# Fitting a nanobody to a bacterial endonuclease

A histidine on a helix marks this site on an endonuclease from Gammaproteobacteria. Nearby lie leucines, an isoleucine and a valine, along with several polar side chains. The binder is a nanobody (VHH) of 123 residues. All structures and outcomes here are computed predictions, with no affinity measurements behind them.

Target sequence: MPAGYWSVYIILASDNSLYTGITTDIVRRWQQHCGAAGGARFFRGRKPKQLVYLEDADNRSSASRREAAIKKLTRKQKLILLSSSENRSHLWADKLLPAP

Starting nanobody: QVQLVESGGGLVQAGGSLRLSCTASGRTSGIDGMAWFRQAPGKERDRVSAINSSLDFTWYHDSVKGRFTISRDNAKNTVYLQMNSLKPEDTAVYYCAAARRLFFPPEEYYAYWGQGTQVTVSS

In silico complex, binder last:
């Protein structure tokens, strides 16, 4: 049983900025960014609004390289990536809803 | 509890233009992703264009790039599809579709659909 599937993700924040990260548990990471302990500093003045990108990665090293590559993209280039067939973010919509 | 109403379809000669409108009503909070799909007789339904105003994002199927323009009036909860240089191949029923809090999902994740509007392009 694989103990950790790595994911590379992009979150749309409340100010419409884009945050790129990696995780083995997107649900837990989302909760951390929403205010649980351990969220990224990026979200100290912003709230996660929507998961807009998620792709699988084989291990932490490949996820980290992919994260770094995505962080170098312009906003326009990131938006093109979001429309890619590799994007699996829609599979998580029901699990990452904001509180009503 | 979201209703989508399309308008603007009709008959037009090749080379002509039409503008489709789709107005969303009801519980529209969180409706960020809207798209136009079309289905010609005997063919599968295909996404033609999509818009997400939160991301300032538009998308077009290759068959319509440069001829169709999607836009949104947030105050009216209305999405438009301006269709120029129409070809007989554009003949189809055009559907407006919407998803709550999804960016660019596969077709089956669009929860809300209009009734469709016929566009017929004669040669």
């Amino acid at each position: 049983m694989p103990a950790g599937y790595w994911s590379v993700y992009i979150i749309l924040a409340s100010d419409n900025s884009l945050y790129t990260g990696i995780t083995t548990d997107i649900v837990r990471r989302w909760q951390q960014h929403c205010g649980a302990a351990g969220g990224a500093r990026f979200f100290r003045g912003r709230k996660p609004k929507q998961l807009v990108y998620l792709e699988d990665a084989d291990n932490r090293s490949s996820a980290s390289r992919r994260e770094a590559a995505i962080k170098k993209l312009t906003r326009k280039q990131k938006l093109i990536l979001l429309s890619s067939s590799e994007n699996r973010s829609h599979l998580w919509a029901d699990k990452l809803l904001p509180a009503p | 509890q979201v209703q989508l109403v399309e308008s603007g379809g009709g008959l037009v000669q090749a080379g002509g233009s039409l503008r489709l409108s789709c107005t969303a009503s009801g519980r529209t909070s969180g409706i960020d992703g809207m798209a136009w799909f079309r289905q010609a007789p005997g063919k599968e339904r295909d996404r033609v264009s999509a818009i997400n105003s939160s991301l300032d994002f538009t998308w077009y199927h290759d068959s319509v790039k440069g001829r169709f323009t999607i836009s949104r009036d947030n105050a009216k909860n209305t999405v438009y599809l301006q269709m120029n240089s129409l070809k007989p191949e554009d003949t189809a029923v055009y559907y407006c579709a919407a998803a709550r809090r999804l960016f660019f999902p596969p077709e089956e994740y669009y929860a809300y659909w209009g009734q469709g509007t016929q566009v017929t392009v004669s040669s």

Numbering runs sequentially along each chain and follows no antibody scheme. At the outset, the binder's CDR2 loop sets L55 against target L12 and L79, and F57 against L79. Its CDR3 loop reaches target Q50, V52, L82, S83, H90 and A93. Each trial swaps binder residues in the current lead, the best design so far, and is compared with it.

## Trial 1: P105R

Q: What does P105R do in CDR3?

A: It is predicted to weaken binding greatly and is dropped. P105 only grazes target H90, yet with arginine the nanobody cannot be placed reliably. Proline restricts the backbone, so its value may lie in shaping the loop.

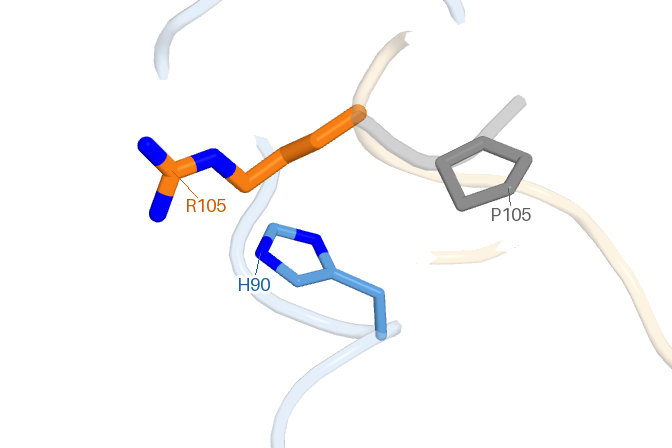
P105R is overlaid on the earlier pose near target H90, with the old side chain gray, the new one orange and the target blue. In every panel, a dashed line is a polar contact in that particular model; the text goes by what most predictions agree on, which may be fewer bonds.

## Trial 2: L102F/P105R

Q: How does the CDR3 pair L102F/P105R fare?

A: It is far inferior by the score, so the starting design stays. L102 rests on target H90 and A93, but the variant has no dependable placement. P105R does similar damage alone, so this says little about phenylalanine at 102.

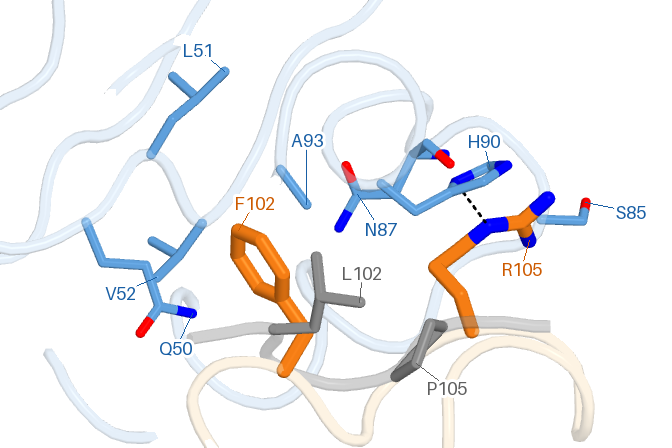
L102F/P105R is shown with target residues including Q50, V52, H90 and A93.

## Trial 3: R100D/L102P

Q: What follows from R100D/L102P, also in CDR3?

A: The pair is predicted to be harmful and is set aside. R100 has no lasting contact with the target, while L102 lies against H90 and A93. The variant's position is uncertain. Either the charge reversal or the new backbone constraint could be responsible.

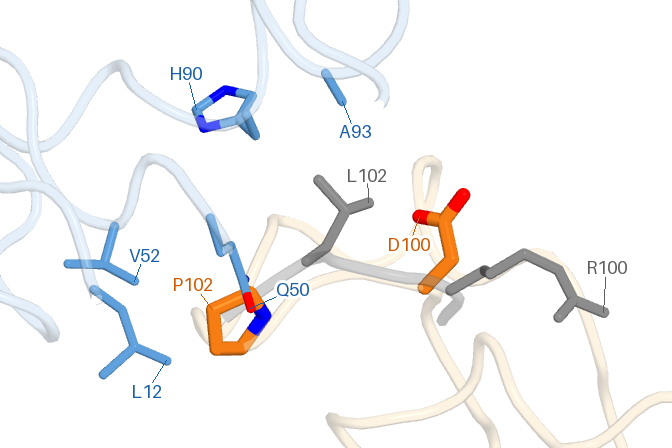
R100D/L102P is overlaid on the earlier pose near target Q50, V52, H90 and A93.

## Trial 4: L102F/F103V

Q: What happens with the neighboring swaps L102F/F103V?

A: They are predicted to strengthen binding, and both enter the current lead. F102 keeps the leucine's contact with target H90 but gives up A93. V103 keeps the phenylalanine's contact with target L82 but gives up V52.

An aromatic ring may suit the flat histidine, and a compact valine may let the loop settle differently. Neither swap is tested alone, so the credit is shared. In this design, binder R47, T58 and W59 also engage target S83, K76 and I80, respectively, and P106 rests on S83 instead of H90.

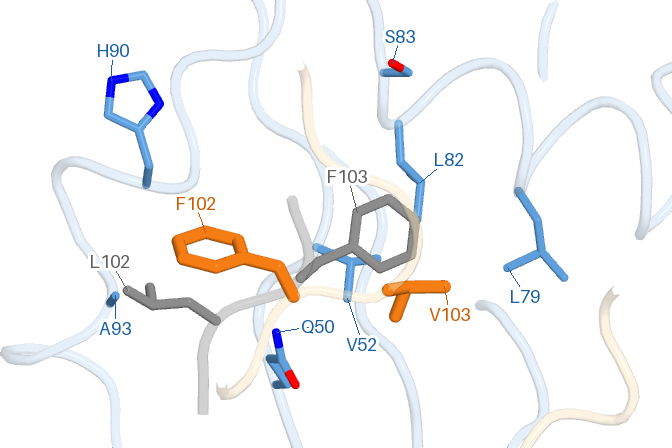
L102F/F103V is shown with target residues including V52, L82, H90 and A93.

## Trial 5: P106H

Q: How does P106H affect CDR3?

A: It is inferior by the score and is not kept. P106 sits against target S83, whereas H106 touches and hydrogen-bonds to target H90.

The nanobody shifts, bringing R101 and F102 against target Q50 and F102 against V52. In exchange, it loses the hydrogen bonds from R47 to target S83 and from T58 to K76, plus W59's contact with I80. These losses seem to outweigh the gains.

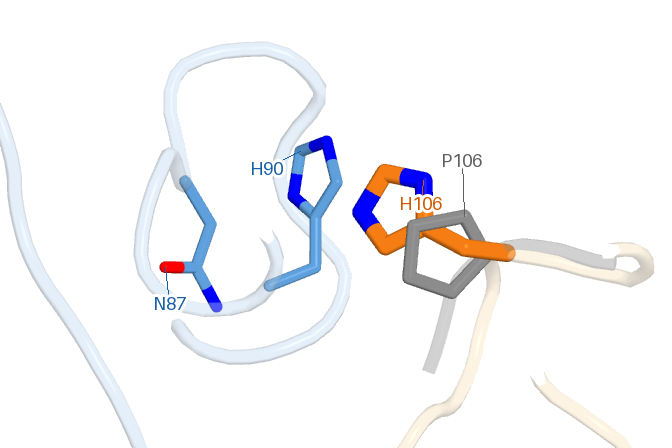
P106H is shown near target N87 and H90, with the old binder overlaid on the new pose.

## Trial 6: Y109Q

Q: What comes of Y109Q, further along CDR3?

A: It is predicted to be helpful and joins L102F/F103V in the current lead. Y109 both leans on target H90 and hydrogen-bonds to it, while Q109 keeps only the packing. A slimmer, more flexible side chain may fit better there, but the contacts alone do not explain the gain.

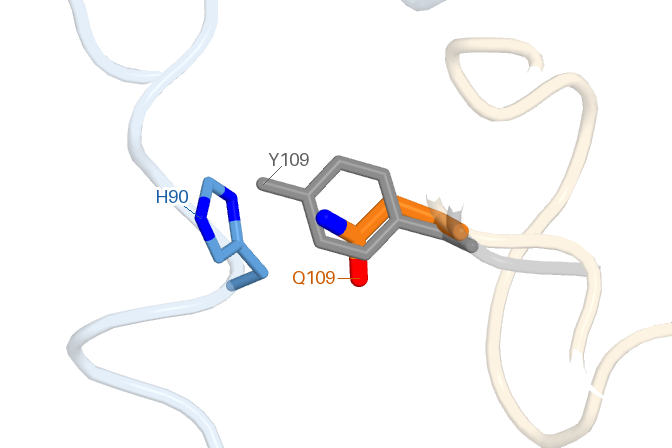
Y109Q is shown beside target H90.

## Trial 7: F102Y/F104M

Q: Where does F102Y/F104M leave the design?

A: It is far inferior by the score, and both swaps are discarded. Y102 leaves target H90 and merely brushes Q50. F104 lies against target I80 and S83, with a hydrogen bond between its backbone and that of S83. M104 retains only the packing on S83.

The binder's R47 also loses its bond to S83, and F57 and T58 let go of target K76. Either the added hydroxyl or the missing ring could be unsettling the interface.

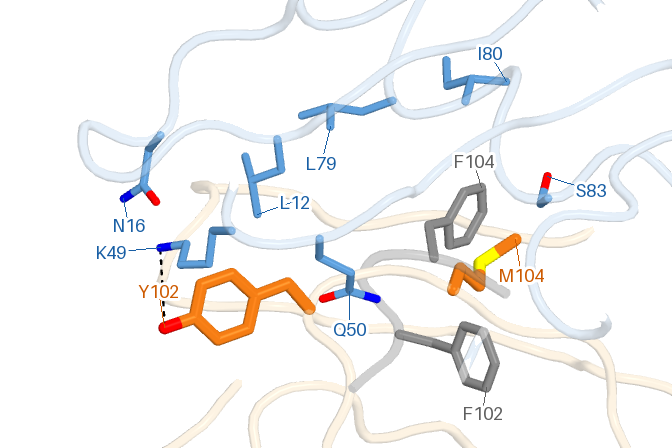
F102Y/F104M is shown with target residues including Q50, I80 and S83.

## Trial 8: R101S/F104Y

Q: What is the effect of R101S/F104Y in CDR3?

A: Binding is predicted to weaken sharply, so the current lead stands. R101 makes a backbone hydrogen bond to target Q50 and a salt bridge with D94, and serine cannot supply that charge. Tyrosine adds a hydroxyl to the ring that meets target I80 and S83. No trustworthy pose emerges to separate the effects.

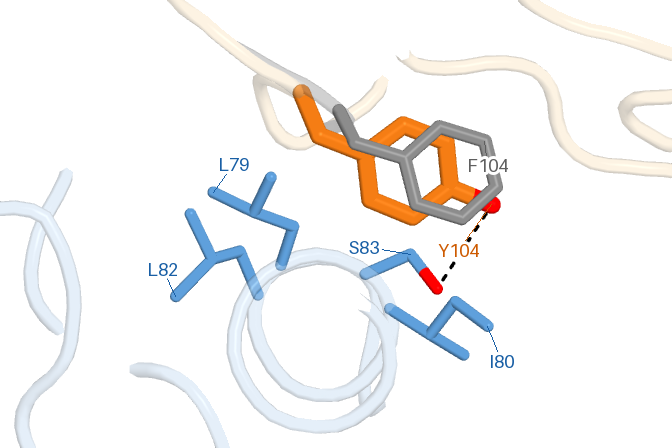
F104Y is shown with target L79, I80, L82 and S83.

## Trial 9: F104I/P106E

Q: How do the CDR3 swaps F104I/P106E work out?

A: They are predicted to be very harmful and go no further. Both original residues rest on target S83. I104 instead skims target L82, N87 and H90, and E106 finds no stable partner.

The nanobody moves, and S54, L55 and R101 pick up contacts with target N16, L79 and Q50, respectively. These apparently cannot make up for the lost hold on S83, including R47's bond, or for L55 leaving N16 and F57 leaving K76.

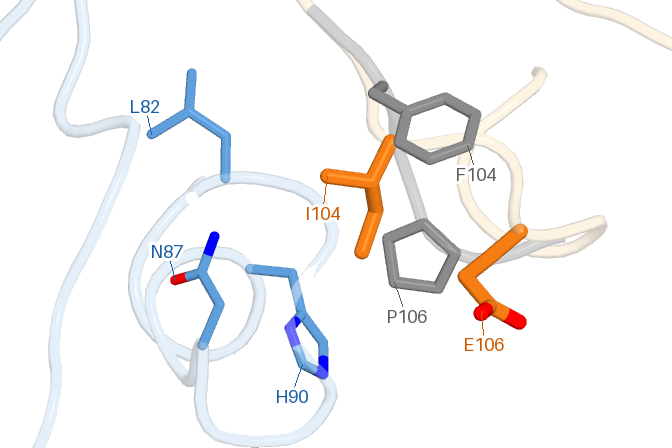
F104I/P106E is shown near target L82, N87 and H90, with the old binder overlaid on the new pose.

## Trial 10: F104R

Q: What does F104R do by itself?

A: It is predicted to weaken binding severely and is rejected. The phenylalanine's contacts with target I80 and S83 give way to a complex with no reliable arrangement. A long, charged side chain is probably a poor substitute for a nonpolar ring against isoleucine.

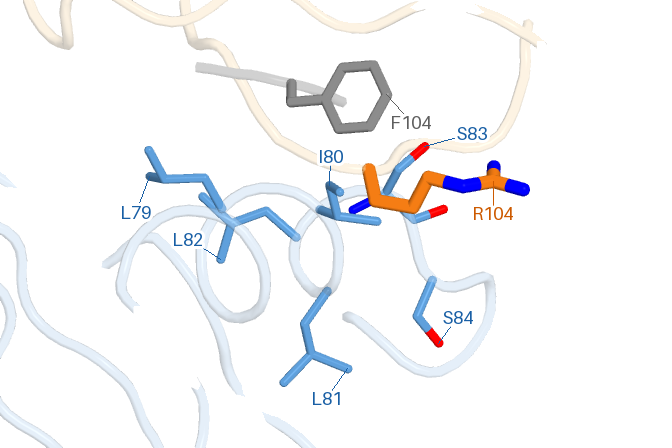
F104R is overlaid on the earlier pose beside target L79 through S84.

## Trial 11: F102H/F104T

Q: What results from F102H/F104T?

A: The variant is far inferior by the score and is left behind. H102 still meets target H90, and Q109 gains a hydrogen bond there. T104 keeps the backbone pairing with target S83 and adds hydrogen bonds to S83 and the backbone of L79.

However, the packing of F104 on I80 and S83 disappears, as does P105's backbone bond to S83. The new polar contacts seem not to replace the ring, though H102 may share the blame.

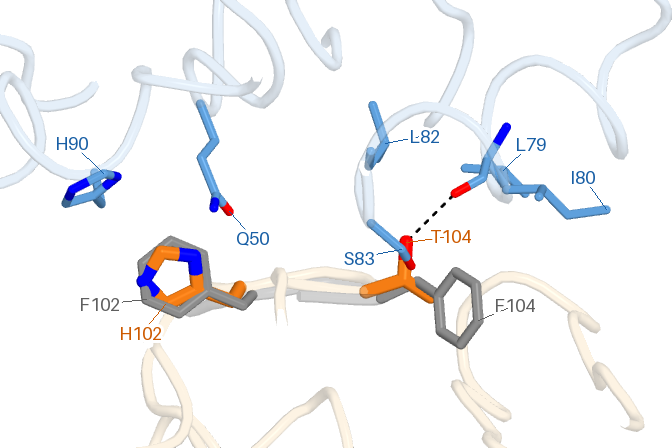
F102H/F104T is shown with target residues including L79, I80, S83 and H90.

## Trial 12: P106T

Q: How does the current lead respond to P106T?

A: The swap is predicted to be very harmful and is not adopted. T106 trades proline's contact with target S83 for a faint touch on L82. R47 loses its bond to S83, and F57 and T58 lose target K76. As with P106H, the damage extends beyond CDR3, suggesting that this proline helps seat the whole nanobody.

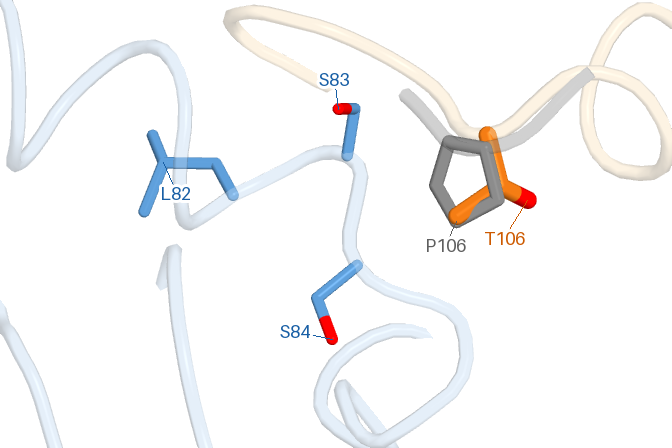
P106T is shown with target L82, S83 and S84.

## Trial 13: L55N/P106E

Q: What happens when L55N/P106E changes both CDR2 and CDR3?

A: Predicted binding falls steeply, and neither swap is kept. L55 lies against target L12 and N16, and P106 against S83, but the variant cannot be positioned with confidence. Asparagine may suit the target's leucine poorly. Since other replacements of P106 hurt on their own, the cost of L55N is unknown.

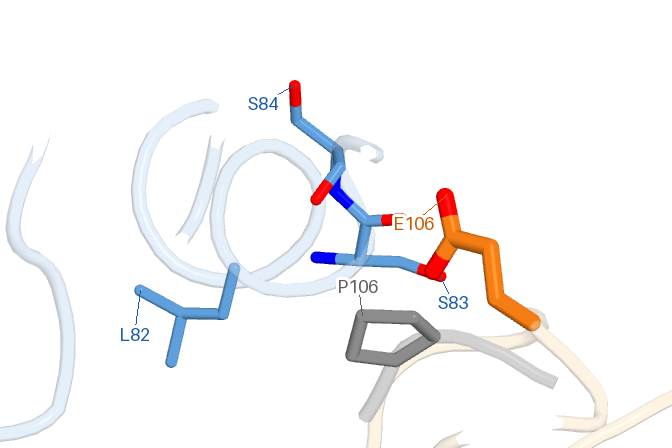
P106E is overlaid on the earlier pose near target L82, S83 and S84.

## Trial 14: F104P/Q109R

Q: How does F104P/Q109R compare?

A: It is much inferior by the score, leaving the current lead unchanged. Proline removes the aromatic ring that meets target I80, along with the backbone NH that could serve in pairing with S83. Arginine brings a charge to the position facing target H90. With no credible pose, either explanation remains tentative.

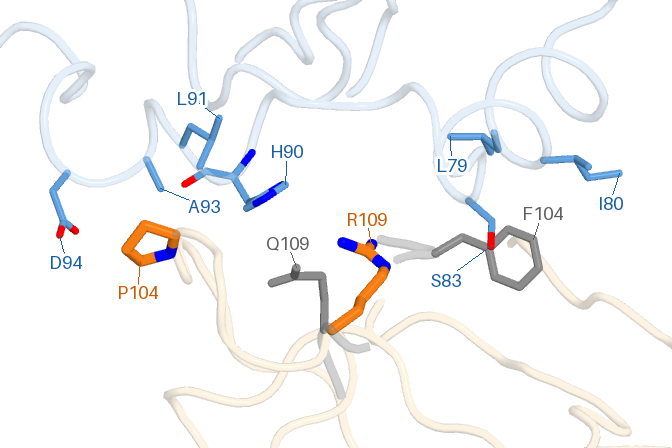
F104P/Q109R is overlaid on the earlier pose near target I80, S83, H90 and D94.

## Trial 15: F104V

Q: What does the single swap F104V bring?

A: It is predicted to weaken binding greatly and is discarded. V104 preserves the backbone pairing with target S83 but no longer presses against I80 or S83. Binder S54 gains a backbone bond to target N16, while T58 and P105 lose theirs to K76 and S83. Valine is nonpolar but apparently too short to fill the ring's place.

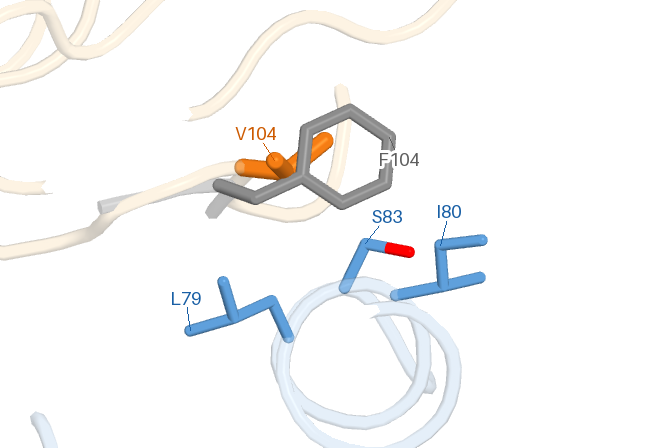
F104V is shown with target L79, I80 and S83.

## Trial 16: F57V/V103S

Q: What is the outcome of F57V/V103S, in CDR2 and CDR3?

A: The pair is predicted to be highly harmful and is dropped. F57 spans target K76, L79 and I80, and V103 touches L82 on the same helix. The variant has no settled placement. Both swaps reduce nonpolar surface, a plausible cause, though their shares cannot be told apart.

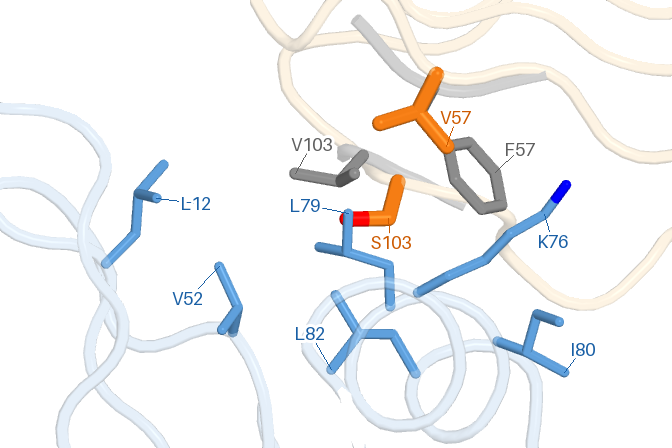
F57V/V103S is overlaid on the earlier pose near target K76, L79, I80 and L82.

## Trial 17: F104Y

Q: How does F104Y fare alone?

A: By the score it is far inferior, so phenylalanine stays. Y104 keeps the packing on target I80 and S83 and the backbone pairing, yet R47 and P105 lose their hydrogen bonds to S83. The extra hydroxyl may nudge these neighbors out of alignment. This swap could therefore account for the setback in trial 8 without any help from R101S.

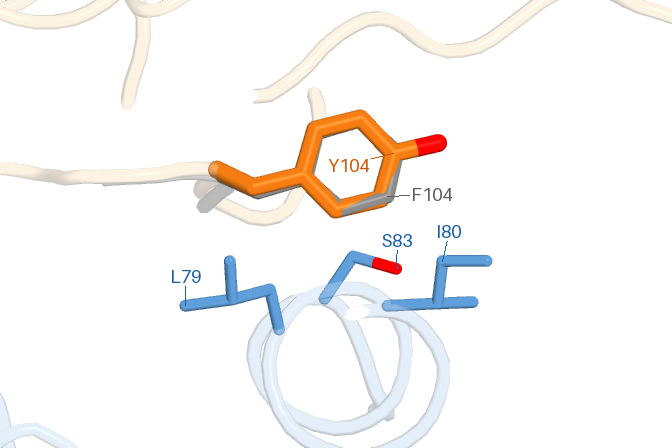
F104Y is shown with target L79, I80 and S83.

## Trial 18: F57I/F102L

Q: What do F57I/F102L do together?

A: They are predicted to weaken binding markedly and are not carried forward. F57 covers target K76, L79 and I80, and F102 meets H90. With branched side chains in place of both rings, the nanobody's position becomes unclear. Flat aromatic faces may fit these spots better, but neither swap is isolated.

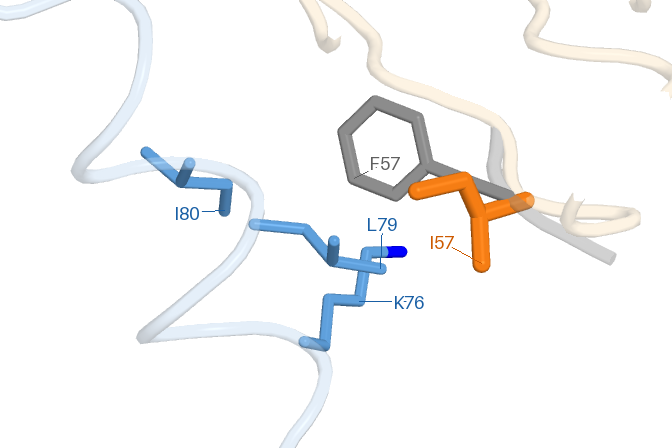
F57I is overlaid on the earlier pose beside target K76, L79 and I80.

## The best design

The overall best comes from trial 6 and carries L102F/F103V/Y109Q. It is far superior to the starting nanobody by the score, and its predicted interface is moderately confident.

Final nanobody: QVQLVESGGGLVQAGGSLRLSCTASGRTSGIDGMAWFRQAPGKERDRVSAINSSLDFTWYHDSVKGRFTISRDNAKNTVYLQMNSLKPEDTAVYYCAAARRFVFPPEEQYAYWGQGTQVTVSS

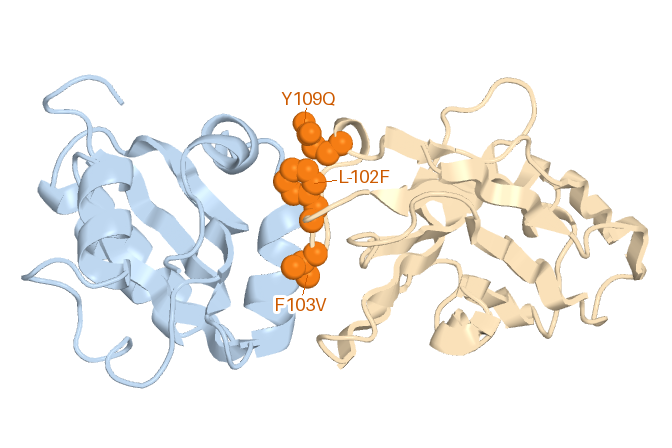
The whole final complex is shown with the target pale blue, the binder pale orange and the side chains that differ from the start as orange spheres.

## What this target wants from a binder

The predictions favor a close fit along the target helix bearing K76, L79, I80, L82 and S83. The clearest preference is for phenylalanine at binder position 104, against I80 and S83, where arginine, valine and even tyrosine are each predicted to be very harmful. Prolines are favored at 105 and 106, probably for loop shape. Together with framework R47, these residues converge on target S83.

At target H90, the predictions favor F102, paired with a compact V103 against L82, and glutamine over tyrosine at 109. The modelled interface also uses an aromatic F57, a nonpolar L55 and a positive R101 opposite target D94, though none is tested alone. Binder T58 and W59 add contacts with K76 and I80.

The predictions argue against replacing either proline, changing the ring at 104, or accepting new hydrogen bonds at the expense of the fit around target I80 and S83.